# Mutating a minibinder against diaminobutyrate acetyltransferase

The target, diaminobutyrate acetyltransferase from Fodinicurvata: MAESNGTKDQASDGLTLRAATSEDGSDVWQLIRESGPLDENSMYCNTLQCDHFGETCVIAELEGQIVGWVSAFILPNAPDTLFIWQVAVDSKARGMGVARRMLEHLLARDVCADIKRLQTTITADNEASWALFNSFADHMDATLEREPHYKRDTHFEGRHATEYMVTISEIEASEARKTATEDGKAKVAP

The starting binder: QKIRLYKYGNNIYDEDGHEVGNSKDREKIIEFLRENPDYIEDVIEFLLETGEEELAEEVIREFLQ

Structure prediction before any mutation:
Amino acid sequence: MAESNGTKDQASDGLTLRAATSEDGSDVWQLIRESGPLDENSMYCNTLQCDHFGETCVIAELEGQIVGWVSAFILPNAPDTLFIWQVAVDSKARGMGVARRMLEHLLARDVCADIKRLQTTITADNEASWALFNSFADHMDATLEREPHYKRDTHFEGRHATEYMVTISEIEASEARKTATEDGKAKVAP
Amino acid sequence: QKIRLYKYGNNIYDEDGHEVGNSKDREKIIEFLRENPDYIEDVIEFLLETGEEELAEEVIREFLQ
Repeated sequence: MAESNGTKDQASDGLTLRAATSEDGSDVWQLIRESGPLDENSMYCNTLQCDHFGETCVIAELEGQIVGWVSAFILPNAPDTLFIWQVAVDSKARGMGVARRMLEHLLARDVCADIKRLQTTITADNEASWALFNSFADHMDATLEREPHYKRDTHFEGRHATEYMVTISEIEASEARKTATEDGKAKVAP
Repeated sequence: QKIRLYKYGNNIYDEDGHEVGNSKDREKIIEFLRENPDYIEDVIEFLLETGEEELAEEVIREFLQ
């Protein structure tokens, strides 16, 4: 039986999914700038994410060019929880399911074997992120819940909108691996 | 279905979070569909399902008549 080679996948449509390294920071930074002008991290911040959290980050490439990025880390005080910091997909890769495939790939990695929930924070008006994460929860047949978490007044002194904690629950790495492998796979007899 | 869509207010998004249209800006959705004709039927169905009947009729007129 062929096994996934660690953190890199190559699909028949040419999409390559892999972990990040420190050499990816500038390309990631550029992708985010081109995808939208708001809430950018510095190039240095993206480089640190790629370097120190590379095994829980995803780079999607098509024809040698970055078309997708996930920044994530496992919560130190809740090691069954994967926190998603950033997701970006180049519009030229639209229709390829890039966001879903990056998140499925990430959840299927050995480092995520004990993950039971995905979390992220989203401001009320960030409609793009709401669409992305609702779509992913729908795809996984998972429950999405939201609650105010980092609050405009108490956490940000009025300088930033409330971030809602979004929790996608009752996921397991085995479910992500099952979903990723069932596209075109015959049933396994008992 | 070739594209799944979500609507927030007047803005319409694909499953990757890209804005593909606005229910108050017919040219935006029409330009999108000129570049992405495989999605015309999915967009029409979505507009009808979300109560954007007039815009759905405009899309039908532009691409299917």

Every structure and effect on binding described here was computed, not measured.

## 1. Y6F, Y13F, D14M

On neighboring binder strands, Y6 and Y13 lay against a target helix and hydrogen-bonded to its D138 and E127, respectively. D14 only grazed the target.

The predictions suggested that these mutations left affinity far lower. No reliable complex emerged. Phenylalanine lacks tyrosine's hydroxyl, so a lost hydrogen bond may have mattered, though D14M could also have been responsible.

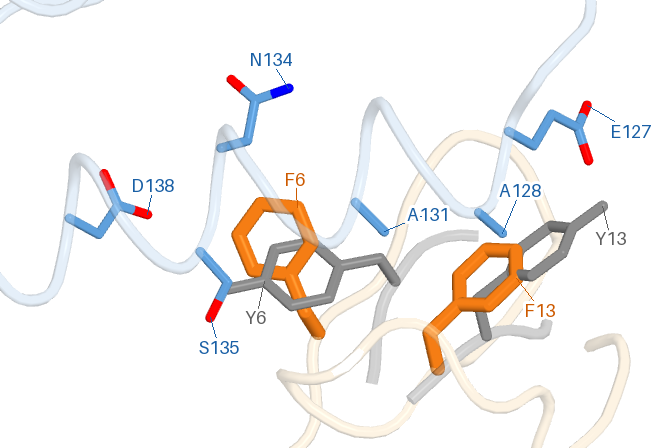
Y6F and Y13F near the target's E127, A131 and D138, with old side chains gray, new ones orange and target residues blue. In every panel, a dashed line is a polar contact in that particular model; the text counts only contacts that most of the models share.

## 2. R4Q, E15D, H18Q

In the binder's loops, R4 and E15 brushed the target, while H18 touched its V89, S91 and R94 and hydrogen-bonded to the V89 backbone.

With these mutations, the binder likely ranked alongside the starting design, which was kept. Q18 hydrogen-bonded to the target's R94 and the backbone of V89 and D90, Q4 bonded to its S135, and D15 stayed peripheral. The added bonds perhaps just offset lost packing.

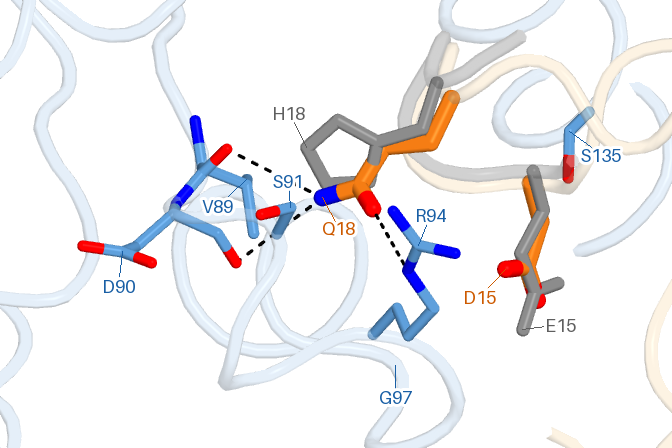
H18Q and E15D near the target's V89, D90, R94 and S135.

## 3. Y6I, H18F

Binder Y6 touched the target's A131, N134 and S135 and bonded to D138. H18 sat against the target's V89, S91 and R94.

Predicted binding was better than that of the starting design, and both mutations were kept. I6 retained the target's A131 and N134, and F18 kept histidine's neighbors. Both gave up hydrogen bonds, suggesting that nonpolar packing served at least one site better. The binder's N36 and Y39 also reached the target's R94, and I3 met its G95.

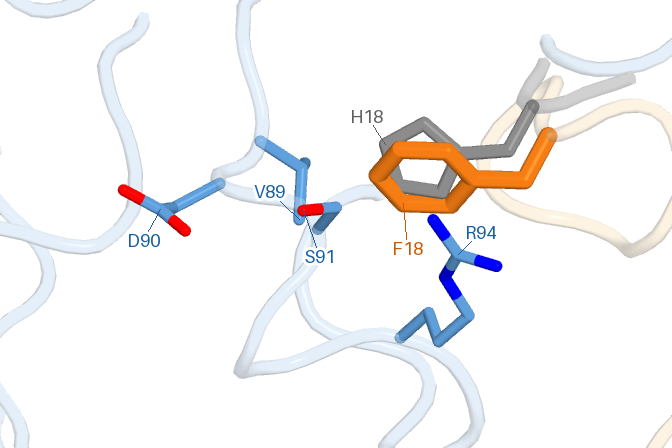
H18F beside the target's V89, D90, S91 and R94.

## 4. Y8V, T50I, L64K

Y8, on the binder's first strand, leaned on the target's E127 and W130. T50 and L64 made no lasting contact.

Against the target, these mutations made for a better predicted binder and were carried forward. V8 touched the target's E127 and A131, while I50 and K64 stayed off the interface. A compact side chain that favors strands may have fitted the target helix better, though Y8V was not tested alone.

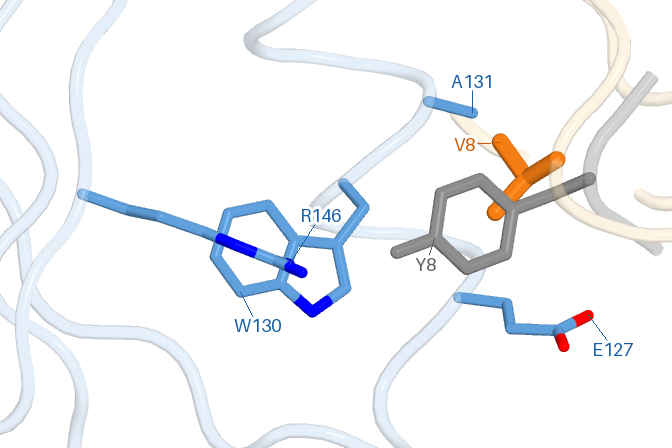
Y8V near the target's E127, W130 and R146.

## 5. I3M, V8M, E15K

Binder I3 touched the target's G95, and V8 its E127 and A131. E15 by now lay against the target's G97 and formed a salt bridge with R100.

With these mutations, the modelled binder appeared to bind far less tightly, and its placement was uncertain. Lysine would put a positive charge beside the target's R100, a plausible cause, although either methionine could have contributed.

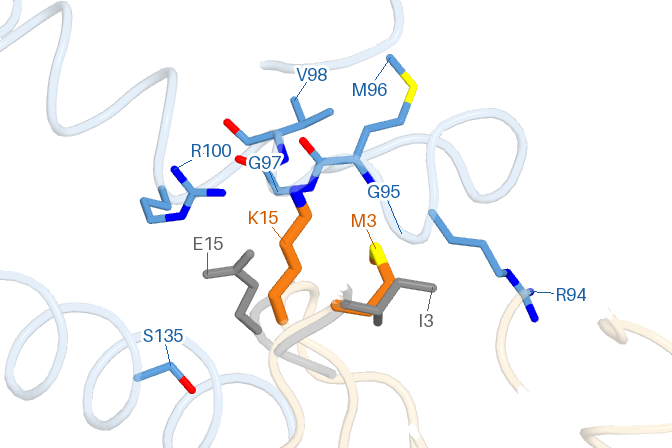
E15K and I3M laid onto the earlier design's pose, near the target's G95, G97 and R100.

## 6. S23V, R26P, I29L

Binder S23 sat in a loop, and R26 and I29 in the first helix, none in regular contact with the target.

It seemed that the mutations left predicted affinity higher, and all were kept. The new residues stayed off the interface too, so contacts did not explain the gain.

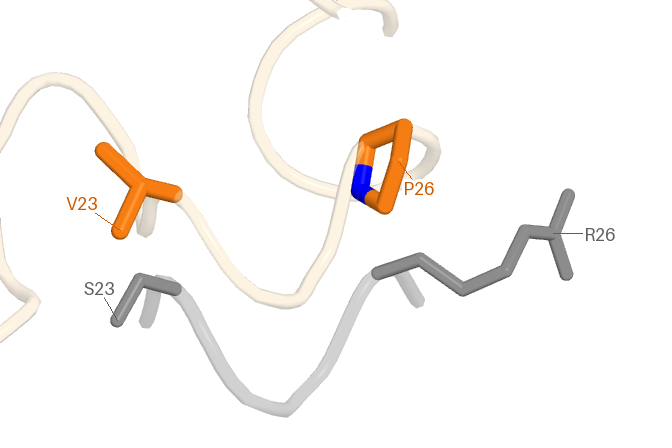
S23V and R26P, with no target residue close enough to draw.

## 7. I3T, Y39E

Binder I3 touched the target's G95. Y39, on the second helix, covered the target's R94 and G95 and hydrogen-bonded to the G95 backbone.

This pair was predicted to rank below the best design so far. E39 and the binder's D14 formed salt bridges with the target's R94, but both mutated positions let go of G95. Charge pairing apparently could not replace close packing over the exposed backbone of a glycine.

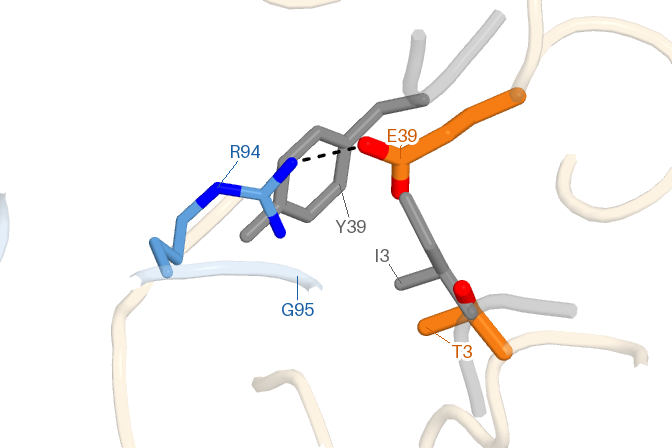
Y39E and I3T beside the target's R94 and G95.

## 8. Y13W, N36M, E45R

Binder Y13 lay across the target's E127, A128 and A131, hydrogen-bonding to E127. N36 bonded to the target's R94, and E45 was off the interface.

Computed binding was on par with that of the best design so far, and the mutations were dropped. W13 preserved tyrosine's contacts, probably because it too is an aromatic hydrogen-bond donor. M36 rested against the target's R94. Elsewhere, the binder's Y39 lost the target's G95, while D14, D16 and F18 gained polar contacts.

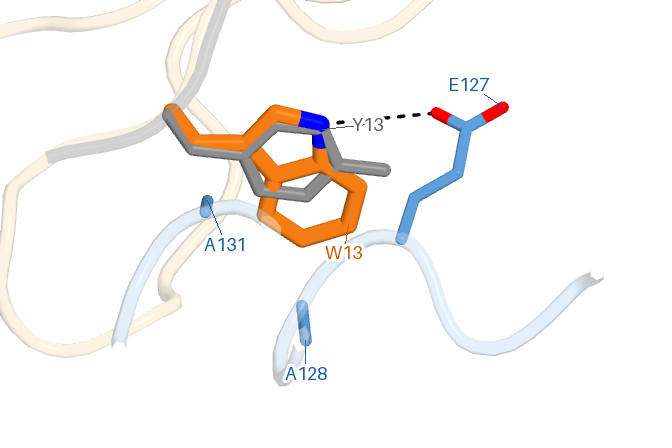
Y13W against the target's E127, A128 and A131.

## 9. R4H, Y39F, E49S

Binder R4 touched the target's R100 despite their like charges. Y39 held the target's R94 and G95, and E49 had no lasting partner.

The mutations made for a worse binder in the prediction. None of the new residues held on to the target, and the binder's N36 lost its bond to the target's R94. Tyrosine's hydroxyl may have been what anchored the ring at position 39.

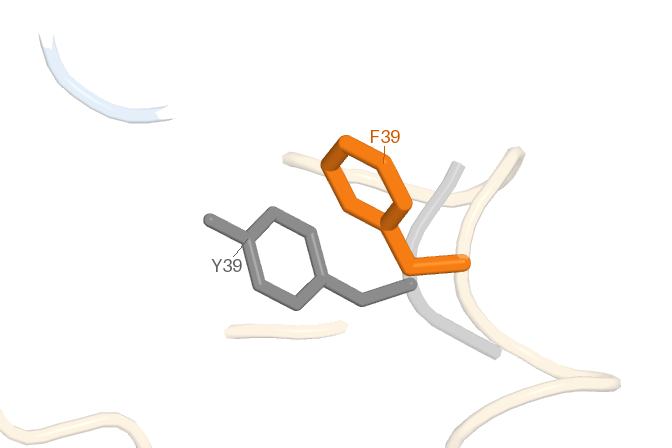
Y39F, with the old binder laid onto the new pose and no target residue close enough to draw.

## 10. D16E, L48Y, E49D

Binder loop residue D16 nestled against the target's V89 and G97 and hydrogen-bonded to the backbone of V98 and A99, at the start of a helix. L48 and E49 were off the interface.

The modelled binder appeared to bind less tightly. E16 kept those bonds and added one to the target's G97 backbone, but the binder's E15 lost G97 and N36 lost R94. Free backbone NH groups at a helix start welcome a carboxylate, yet the longer side chain may have nudged the binder out of position.

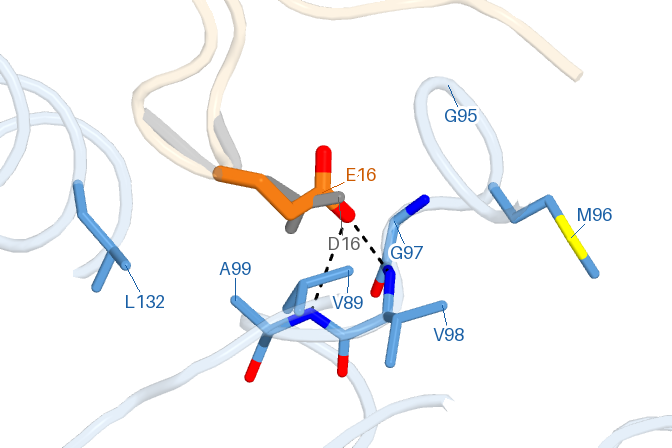
D16E near the target's V89, G97, V98 and A99.

## 11. E15Q, F18K, E45W

Binder E15 paired with the target's R100, F18 lay against its V89, S91 and R94, and E45 made no lasting contact.

These mutations seemed to leave computed affinity far lower, with no dependable binding arrangement. Glutamine could not form the salt bridge, and lysine would bring positive charge near the target's R94. Either might have been costly.

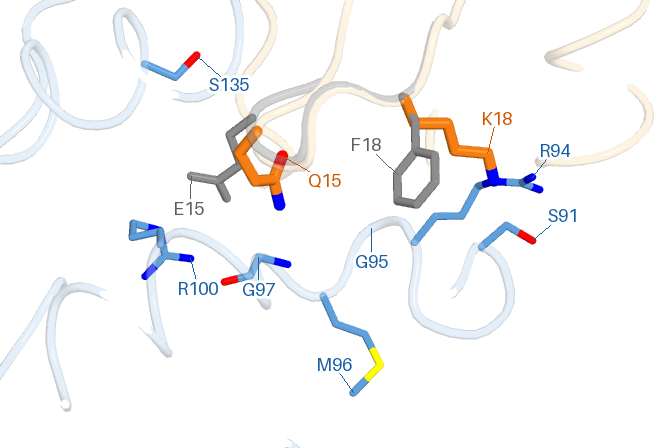
E15Q and F18K laid onto the earlier design's pose, near the target's S91, R94 and R100.

## 12. R4Y, Y13I, D14N

Binder R4 sat against the target's R100, Y13 bonded to its E127, and D14 skimmed its R94, G95 and A131.

This binder was predicted to rank far below the best design so far and could not be placed reliably. Like phenylalanine in design 1, isoleucine cannot donate a side-chain hydrogen bond to the target's E127. Both designs also replaced D14, however, so the cause stayed ambiguous.

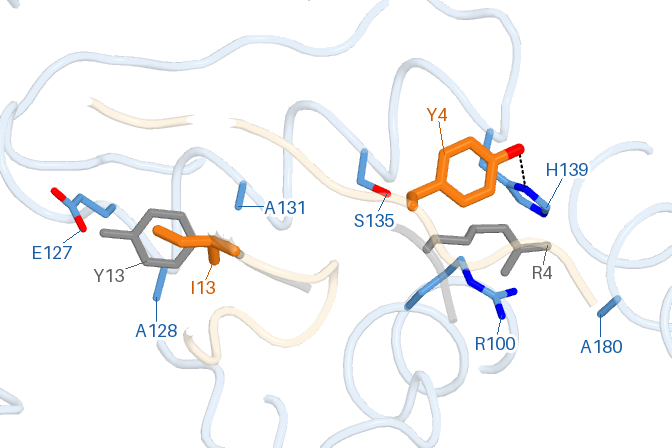
Y13I and R4Y near the target's R100, E127, A128 and A131.

## 13. D16Y, L48N, E49N

Binder D16 hydrogen-bonded to the target's backbone at V98 and A99, while L48 and E49 lay away from the interface.

Expected binding was far worse than that of the best design so far, with no trustworthy complex. A bulky, uncharged ring probably could not stand in for the carboxylate, although L48N might also have unsettled the binder's own helix.

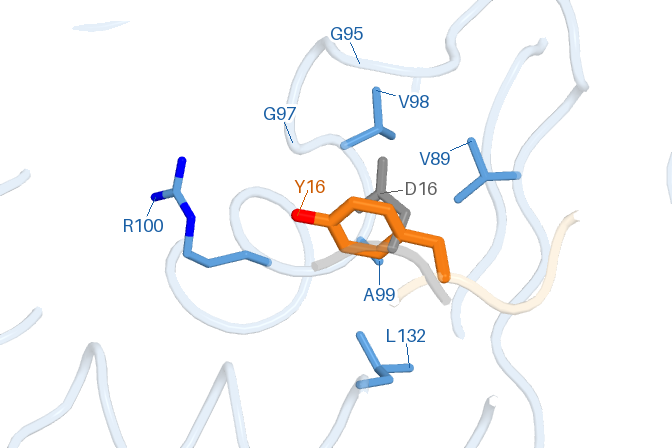
D16Y near the target's V89, V98 and A99.

## 14. R4Y, E19L, K24N

Binder R4 was close to the target's likewise positive R100. Loop residues E19 and K24 had no lasting target contacts.

These mutations made for a better predicted binder and were kept. Y4 only brushed the target's R100, and L19 and N24 stayed clear. Relief of charge repulsion may have helped, though R4H and R4Y had also removed that charge in designs 9 and 12, where other mutations could have masked a benefit.

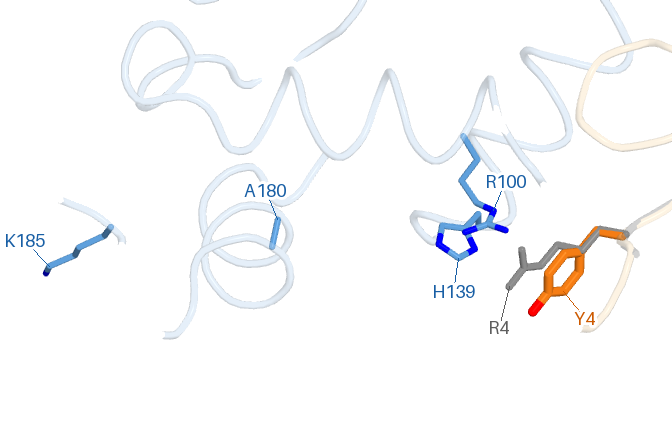
R4Y near the target's R100, H139 and K185.

## 15. F18H, N36Y, E62R

Binder F18 covered the target's V89, S91 and R94, and N36 hydrogen-bonded to that arginine. E62, on the third helix, was off the interface.

In the prediction, this binder appeared to bind less tightly. H18 regained its bond to the target's V89 backbone but lost R94, and Y36 touched R94 without a hydrogen bond. The binder's I3 and E15 also lost packing. As in design 3, phenylalanine seemed preferable to histidine.

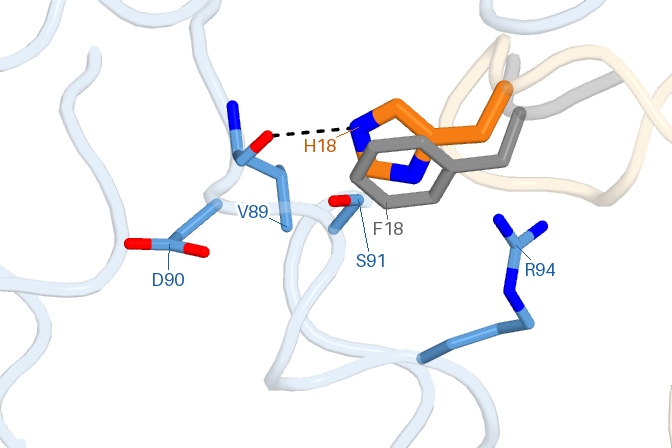
F18H beside the target's V89, D90, S91 and R94.

## 16. E15M, G17A, N36S

Binder E15 formed the salt bridge with the target's R100, G17 grazed its A128, A131 and L132, and N36 bonded to its R94.

The mutations apparently left predicted affinity far lower. S36 kept its hydrogen bond, but M15 lost the target's R100. A17 pressed against the target's A128 and L132, and the binder's D16 slipped off V89. Lost charge pairing, crowding at position 17 or both could have been responsible.

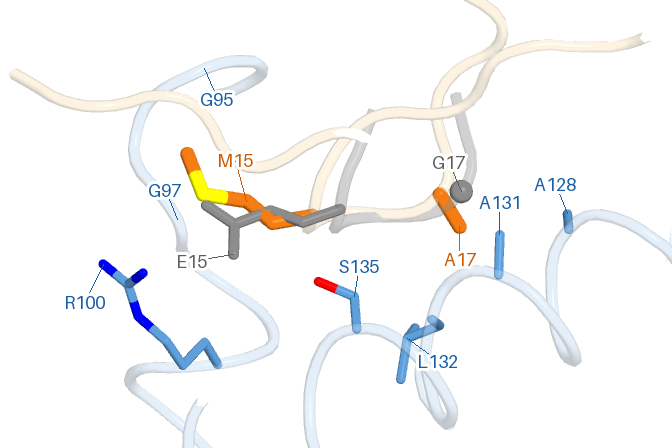
E15M and G17A near the target's G97, R100, A128 and L132.

## 17. G17E, F18I

Binder G17 lightly touched the target's A128, A131 and L132, and F18 spanned its V89, S91 and R94.

This pair was predicted to rank far below the best design so far. E17 met the target's A128 and L132 and hydrogen-bonded to S129, while I18 kept only R94. The loop may have needed glycine's small size and flexibility, and isoleucine apparently lacked the ring's reach.

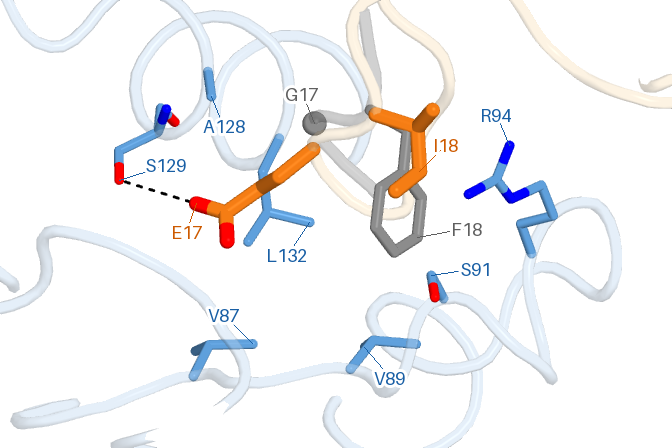
G17E and F18I near the target's V89, R94, S129 and L132.

## What this target wants from a binder

Design 14 was the best overall, predicted to bind far better than the start, with a confidently modelled interface. It carried R4Y, Y6I, Y8V, H18F, E19L, S23V, K24N, R26P, I29L, T50I and L64K.

The final binder: QKIYLIKVGNNIYDEDGFLVGNVNDPEKLIEFLRENPDYIEDVIEFLLEIGEEELAEEVIREFKQ

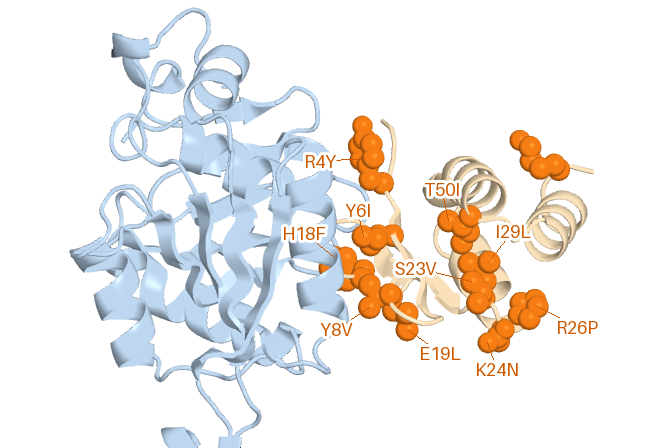
The final complex, with the target pale blue, the binder pale orange and side chains that differ from the start as orange spheres.

Mutations always came in groups, so each preference is an inference. Along the target helix from E127 to N134, the predictions favored compact, branched nonpolar residues at binder positions 6 and 8, and an aromatic hydrogen-bond donor, tyrosine or tryptophan, at 13. Binder N11 also bonded to the target's E127, but was never varied.

In the binder's loop, they favored an acid at 15 beside the target's R100, aspartate at 16 against its V98 and A99 backbone, glycine at 17, and phenylalanine at 18 over its V89, S91 and R94. Around the target's R94 and G95, the favored arrangement combined binder I3, the untested F32, a hydrogen-bonding N36, and Y39 with its hydroxyl intact.

The predictions argued against removing the acids at 15 and 16, enlarging G17, losing the donor at 13, or placing positive charge near the target's arginines. Replacing D14 also remained suspect. Extra hydrogen bonds and salt bridges did not improve predicted binding when they came at the expense of close packing.